# Redesigning a minibinder, step by step

Our target is a deazaflavin-dependent nitroreductase family protein.

Here is its sequence: MTQNQQVGKRKPGTPGALSRWMQQKMNARMNRKIRRGHGKFMKMDVLILNTVGRRSGQPRETPVAWFGDGEDAWLIVASGGGSRHPDWHVNLMAHPDRASVELPGRDTVPVTPYVLDGAERERAWKSITAAQPRYEKYQNNSDREYPVVRLTPR

And here is our starting binder: DEEDEDEDEREFLREMEKEIKLVKKLLERTGADPEFVEEVVRILRRQLKNFLRGFDVNEDEEDD

Predicted structure:
Amino acid sequence: MTQNQQVGKRKPGTPGALSRWMQQKMNARMNRKIRRGHGKFMKMDVLILNTVGRRSGQPRETPVAWFGDGEDAWLIVASGGGSRHPDWHVNLMAHPDRASVELPGRDTVPVTPYVLDGAERERAWKSITAAQPRYEKYQNNSDREYPVVRLTPR
Amino acid sequence: DEEDEDEDEREFLREMEKEIKLVKKLLERTGADPEFVEEVVRILRRQLKNFLRGFDVNEDEEDD
Repeated sequence: MTQNQQVGKRKPGTPGALSRWMQQKMNARMNRKIRRGHGKFMKMDVLILNTVGRRSGQPRETPVAWFGDGEDAWLIVASGGGSRHPDWHVNLMAHPDRASVELPGRDTVPVTPYVLDGAERERAWKSITAAQPRYEKYQNNSDREYPVVRLTPR
Repeated sequence: DEEDEDEDEREFLREMEKEIKLVKKLLERTGADPEFVEEVVRILRRQLKNFLRGFDVNEDEEDD
């Protein structure tokens, strides 16, 4: 049975559809935990980032780890997505006025994103990697510099 | 506190492994080639590992 084309029209198993299905499952499970008030995972603080799709405008909700930046800001790191930035980063940059966050067990907060650069990014990166050394390992194994995005309440 | 967080992590991984095993079983029931089934499982486990790095490997909507 080397030929599965006729059998597989609806099969989960195409790389793109399977990848999307798996991502949706992982996101949904993590988001449920966050909404129930569980704000830590792998010793990181987690929140739900709400964006809208760049072209589709459809709502997207993505769990992300966050780091503090003073009193009223959250830092997030675009470390997923392989050689490209994660889809949430693309969506966030395309529709920054449609972004919000949900902290564990709390109401949604509208936010304005700002991609850090220069000395500001360098300082944030040092703080992030001091708190979670795993991010240094991730960056060392990647060909792209991870964006560090500051979210502030709007 | 930290013990509760470790249990949450293990539970998450356990639940996602159940989903991977379900996909494996479904492919096997359709008569898929065993090497293809193993490749699919390997891809899903890699995606789970990468999720733990950034929580989002690829949402991939065709938002282009």

Every structure is predicted, and every binding outcome is computed from those structures, not measured.

## Step 1

We begin with Glu11Asp + Gln47Phe + Asp56Thr in the binder: a large predicted regression from the starting design, our incumbent. Gln47, in helix 2, hydrogen-bonds to the target's Ser19 backbone and rests against its Met22 and Met26. Phenylalanine cannot make that bond, which may matter, but the mutant cannot be placed reliably, so we have no new contacts to inspect.

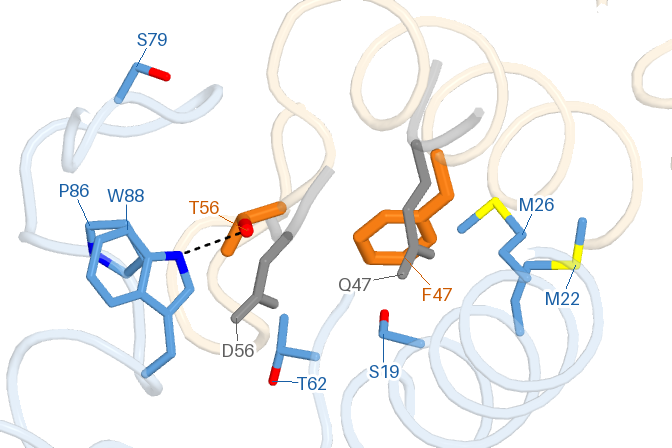
Asp56Thr + Gln47Phe near target Ser19, Met22 and Met26, with old side chains gray, new ones orange and target residues blue. Each close-up shows one of several predicted models, with close polar atoms joined by dashes; the discussion ignores those that don't recur across predictions.

## Step 2

Swapping in Asp8Glu + Glu9Asp is predicted to make a stronger binder, our new incumbent. In helix 1, the salt bridge to target Lys33 passes from position 8 to Asp9, which also gains a hydrogen bond to the target's Met42 backbone. Glu8 keeps the hydrogen bond to target His38. The charges are unchanged, so side-chain reach plausibly makes the difference.

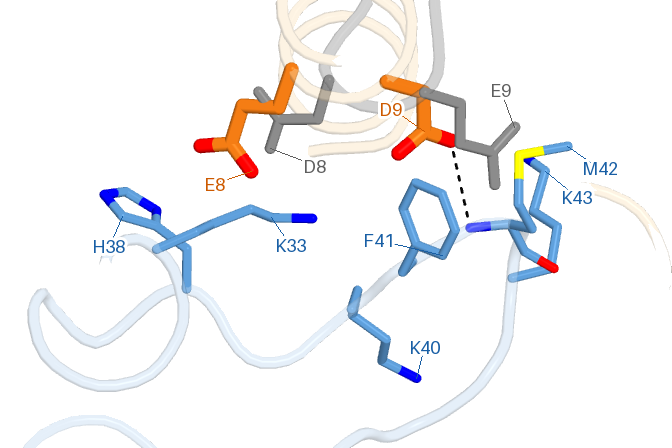
Asp8Glu + Glu9Asp beside target Lys33, His38 and Met42.

## Step 3

In this model, Asp9Met + Glu11Val appears to leave the binder far worse at binding. Met9 still touches target Phe41 and Met42, but loses aspartate's salt bridge and hydrogen bond. Val11 gives up a salt bridge to target Arg29. Removing acids probably suits this basic patch poorly.

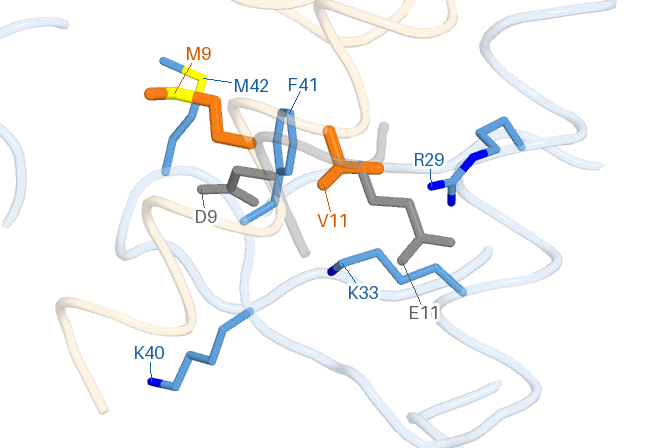
Asp9Met + Glu11Val with target Arg29, Lys33 and Met42.

## Step 4

Now the binder takes Asp9Ser + Phe12Ala + Leu44Phe, and severe predicted impairment follows. In the incumbent, Phe12 nestles among target Met26, Arg29, Met30 and Phe41, while Leu44 meets target Leu18, Trp21 and Met22. Alanine could leave a hollow, and serine lacks Asp9's charge, but without a trustworthy model of this complex we can only speculate.

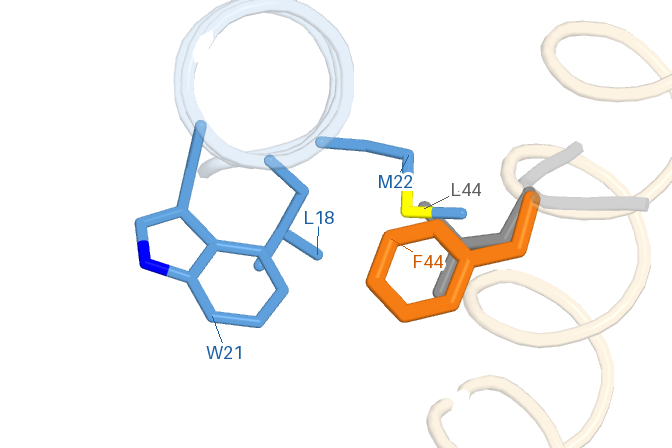
Leu44Phe near target Leu18, Trp21 and Met22.

## Step 5

Once Ile20Leu + Phe55Ile + Asp56Asn is made, we expect a looser grip than the incumbent's. Leu20 loses touch with target Met22. In the binder's tail, position 55 leaves the target's hydrophobic patch around Phe41, Met44 and Val46 for its Ser79 and Tyr138. Asn56 finds new hydrogen bonds, apparently without making up for the lost packing.

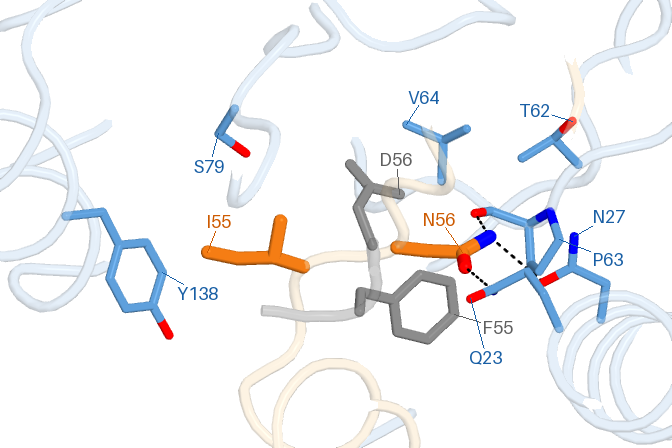
Phe55Ile + Asp56Asn among target Gln23, Asn27, Pro63 and Tyr138.

## Step 6

Next comes Phe12Leu + Glu19Asp + Leu44Phe: a large computed regression from the incumbent. Leu12 no longer reaches target Met26, and Asp19 switches its salt bridge from target Lys25 to Arg29. Phe44 keeps leucine's neighbors, yet binder Met16 and Gln47 both lose target Met22. Packing along the target's helix seems to suffer.

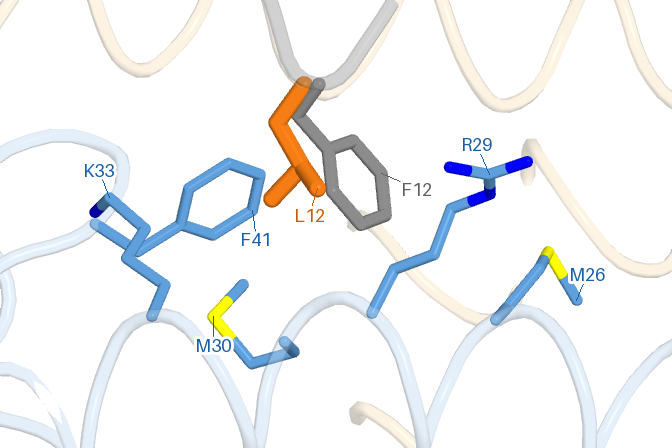
Phe12Leu amid target Met26, Arg29, Met30 and Phe41.

## Step 7

Swapping in Glu5Leu + Met16Leu + Val57Phe gives a predicted binder about as good as the incumbent, which stays. Leu16 preserves methionine's contacts with target Met22, Met26 and Arg29, suggesting that either hydrophobic side chain serves. As the binder repositions, its loop residues change partners: position 5 trades target Lys40 for Met42, and position 57 trades target Gln23 for Asp87.

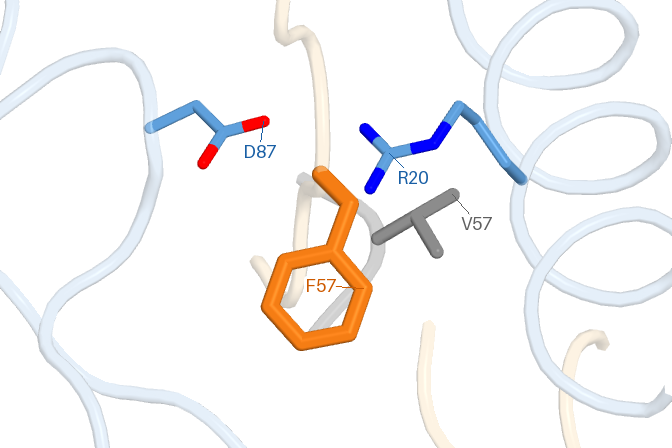
Val57Phe near target Arg20 and Asp87, with the old binder overlaid on the new pose.

## Step 8

In this model, Phe36Tyr + Phe51Met leaves binding about the same, so we keep the incumbent. Both sit in helix 2. Tyr36 gains a hydrogen bond to the target's Gly13 backbone, while Met51 keeps target Met26 and Phe41 but loses Met30. Gains and losses may simply cancel.

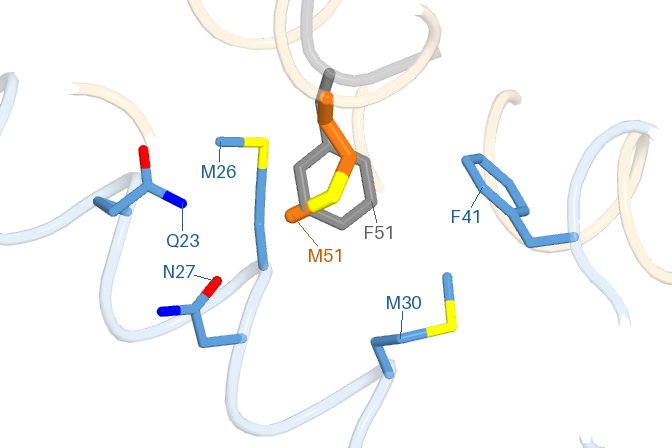
Phe51Met beside target Met26, Met30 and Phe41.

## Step 9

We change the binder by Leu22Arg + Ile43Arg + Glu61Phe, and predicted binding is enhanced, giving a new incumbent. The local contacts don't explain why. Arg22 has no stable partner, Arg43 loses isoleucine's packing against target Pro15 and Leu18, and Phe61 only grazes target Ser19. The benefit could be indirect: the binder resettles, and its Gln47 picks up target Met26 and a hydrogen bond to target Gln23.

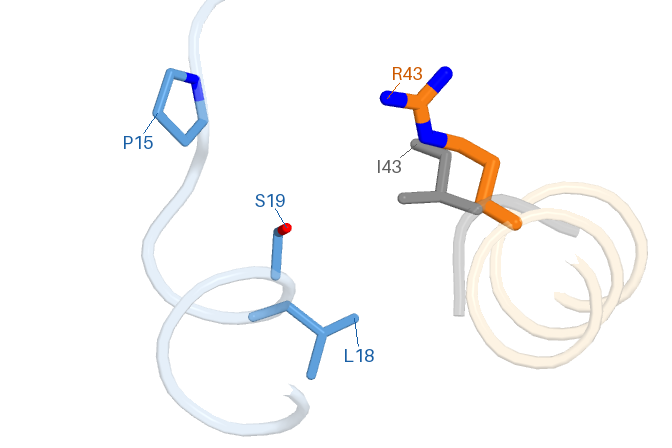
Ile43Arg near target Pro15, Leu18 and Ser19.

## Step 10

With Asp9Trp + Ile20Thr + Glu62Ala in place, the modelled grip is looser than the incumbent's. Trp9 adds contact with target Met30 but sacrifices the polar links to target Lys33 and Met42. The smaller, more polar Thr20 scarcely reaches target Met22. Position 62 has no lasting contact either way, so the other two are likelier causes.

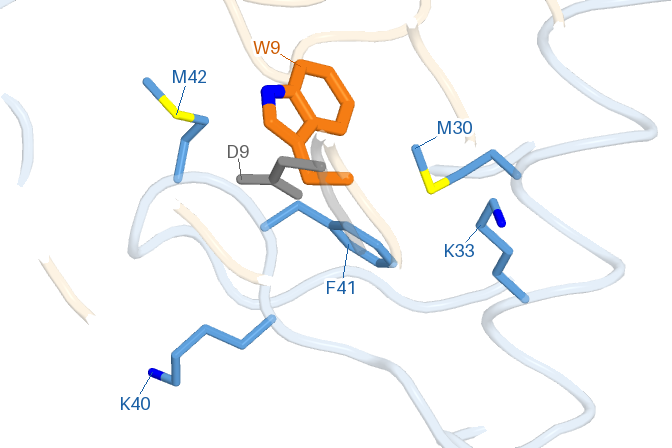
Asp9Trp with target Met30, Lys33, Phe41 and Met42.

## Step 11

Our next entry is Phe12Gly + Glu59Lys: a steep predicted regression. With no side chain, Gly12 abandons the target's Met26, Met30 and Phe41, and in the shifted complex binder Asp9 loses target Met42. Position 59 only skims the target before and after, which points toward the missing ring.

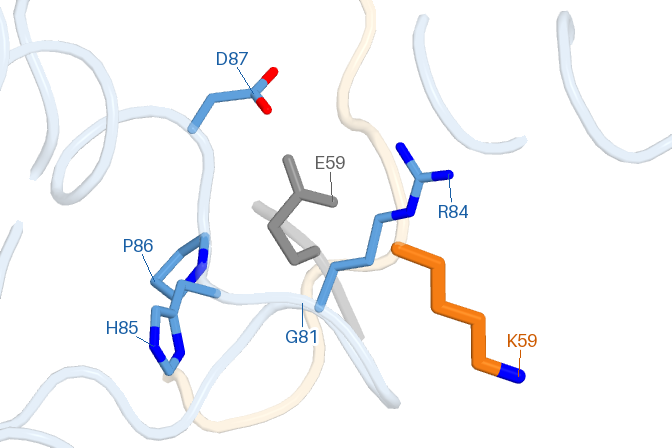
Glu59Lys near target Gly81 and Asp87.

## Step 12

Swapping in Glu5Tyr + Phe12Ser + Glu15Tyr is expected to leave a much weaker binder. Ser12 hydrogen-bonds to target Arg29, presumably a poor substitute for burying a ring. Tyr15 still lies against that arginine but cannot keep the salt bridge, and position 5 moves from target Lys40 to Lys43.

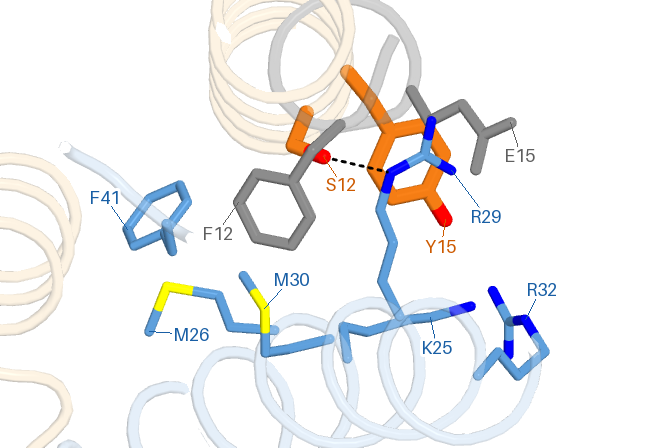
Phe12Ser + Glu15Tyr around target Met26, Arg29 and Phe41.

## Step 13

In this model, Phe55Leu + Val57Pro appears to make binding neither better nor worse, and the incumbent stands. Its Phe55 now leans on target Tyr138, whereas Leu55 occupies the target's Phe41, Met44 and Val46 patch, perhaps a fair exchange. Pro57 keeps valine's contact with target Gln23. Notice that binder Asp9 loses its salt bridge here without an overall penalty.

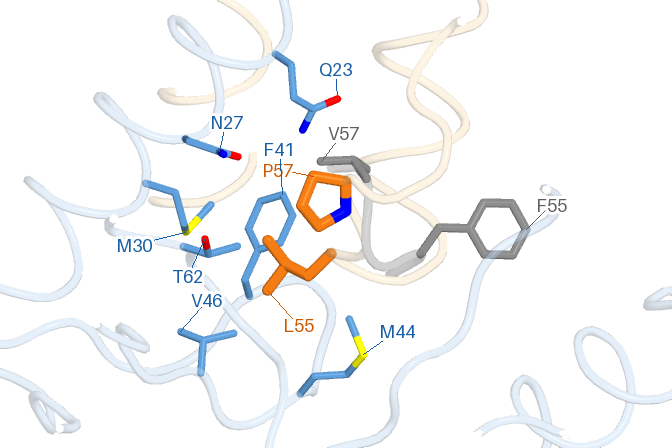
Phe55Leu + Val57Pro near target Gln23, Phe41 and Met44, with the old binder overlaid on the new pose.

## Step 14

The binder now receives Glu8Phe + Phe12Trp + Phe51Trp, and computed binding is badly impaired. All three positions keep their partners, and Trp51 even adds a hydrogen bond to target Asn27, so the contacts offer no explanation. Possibly two larger rings crowd the surface they share, around target Met26, Met30 and Phe41.

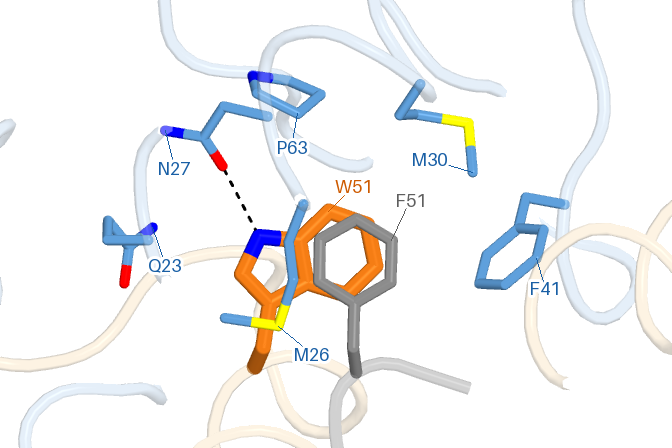
Phe51Trp among target Met26, Asn27, Met30 and Phe41.

## Step 15

Once Glu8Gln + Glu11Asp is made, the predicted grip roughly matches the incumbent's, and neither mutation is kept. Gln8 still lies against target Lys33 and His38, while the shorter Asp11 loses the salt bridge to target Arg29. Neither that bridge nor the charge at position 8 seems essential.

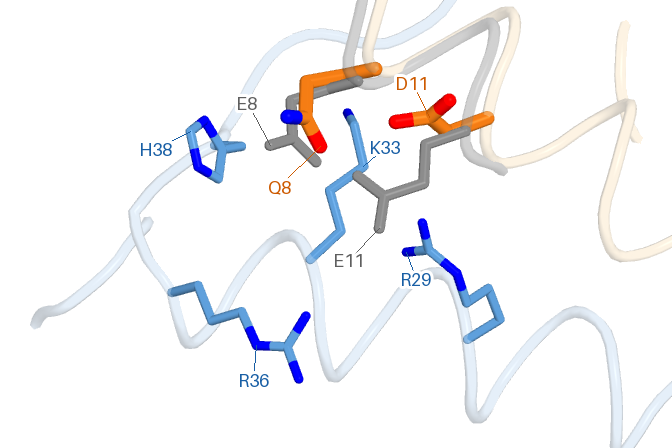
Glu8Gln + Glu11Asp beside target Arg29, Lys33 and His38.

## Step 16

Consider Glu5Met + Leu52Met + Gly54Thr: a predicted improvement, which becomes the incumbent. Met5 exchanges target Lys40 for the hydrophobic Met42, and neighboring binder Asp4 gains a salt bridge to target Lys43. In helix 2, Met52 retains target Phe41, while Thr54 settles against target Tyr138, which glycine only brushed. Added packing at either site could be responsible.

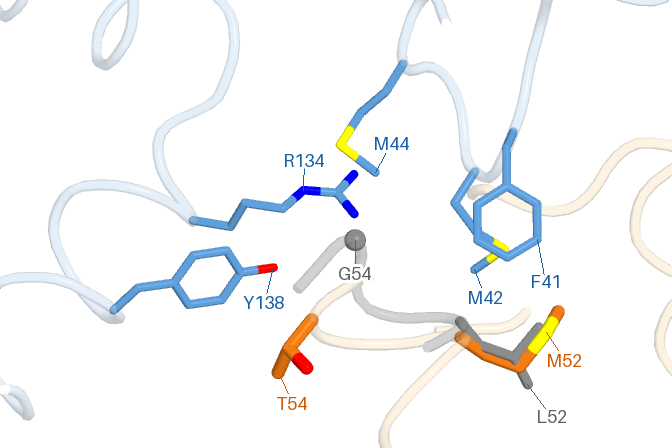
Leu52Met + Gly54Thr near target Phe41, Met42 and Tyr138.

## What this target wants

Our best design combines steps 2, 9 and 16, and is predicted to bind far better than the start.

Here is its sequence: DEEDMDEEDREFLREMEKEIKRVKKLLERTGADPEFVEEVVRRLRRQLKNFMRTFDVNEDFEDD

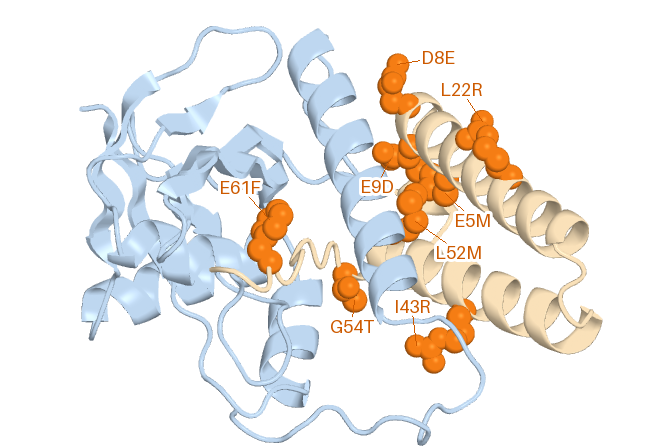
The final complex, with the target pale blue, the binder pale orange and side chains that differ from the start as orange spheres.

So what do the predictions favor? First, a hydrophobic face against the target's Met22, Met26, Met30 and Phe41, centered on binder Phe12. Every replacement there, smaller or larger, accompanies a large predicted loss, although none is tested alone. Binder Met16, Ile20, Leu44, Phe51 and Phe55 extend that face. Leucine at 16 or 55 and methionine at 51 appear tolerated.

Second, they favor well-placed polar groups at the edges: binder Asp9 bonding to the target's Met42 backbone, Gln47 to its Ser19 backbone, and Glu15 pairing with its Arg29. Binder positions 8 and 11 look more forgiving.

Finally, remembering that these mutations all come in groups, the predictions favor avoiding hydrophobic replacements for binder Asp9, phenylalanine at 44 or 47, leucine or threonine at 20 and, above all, the loss of Phe12.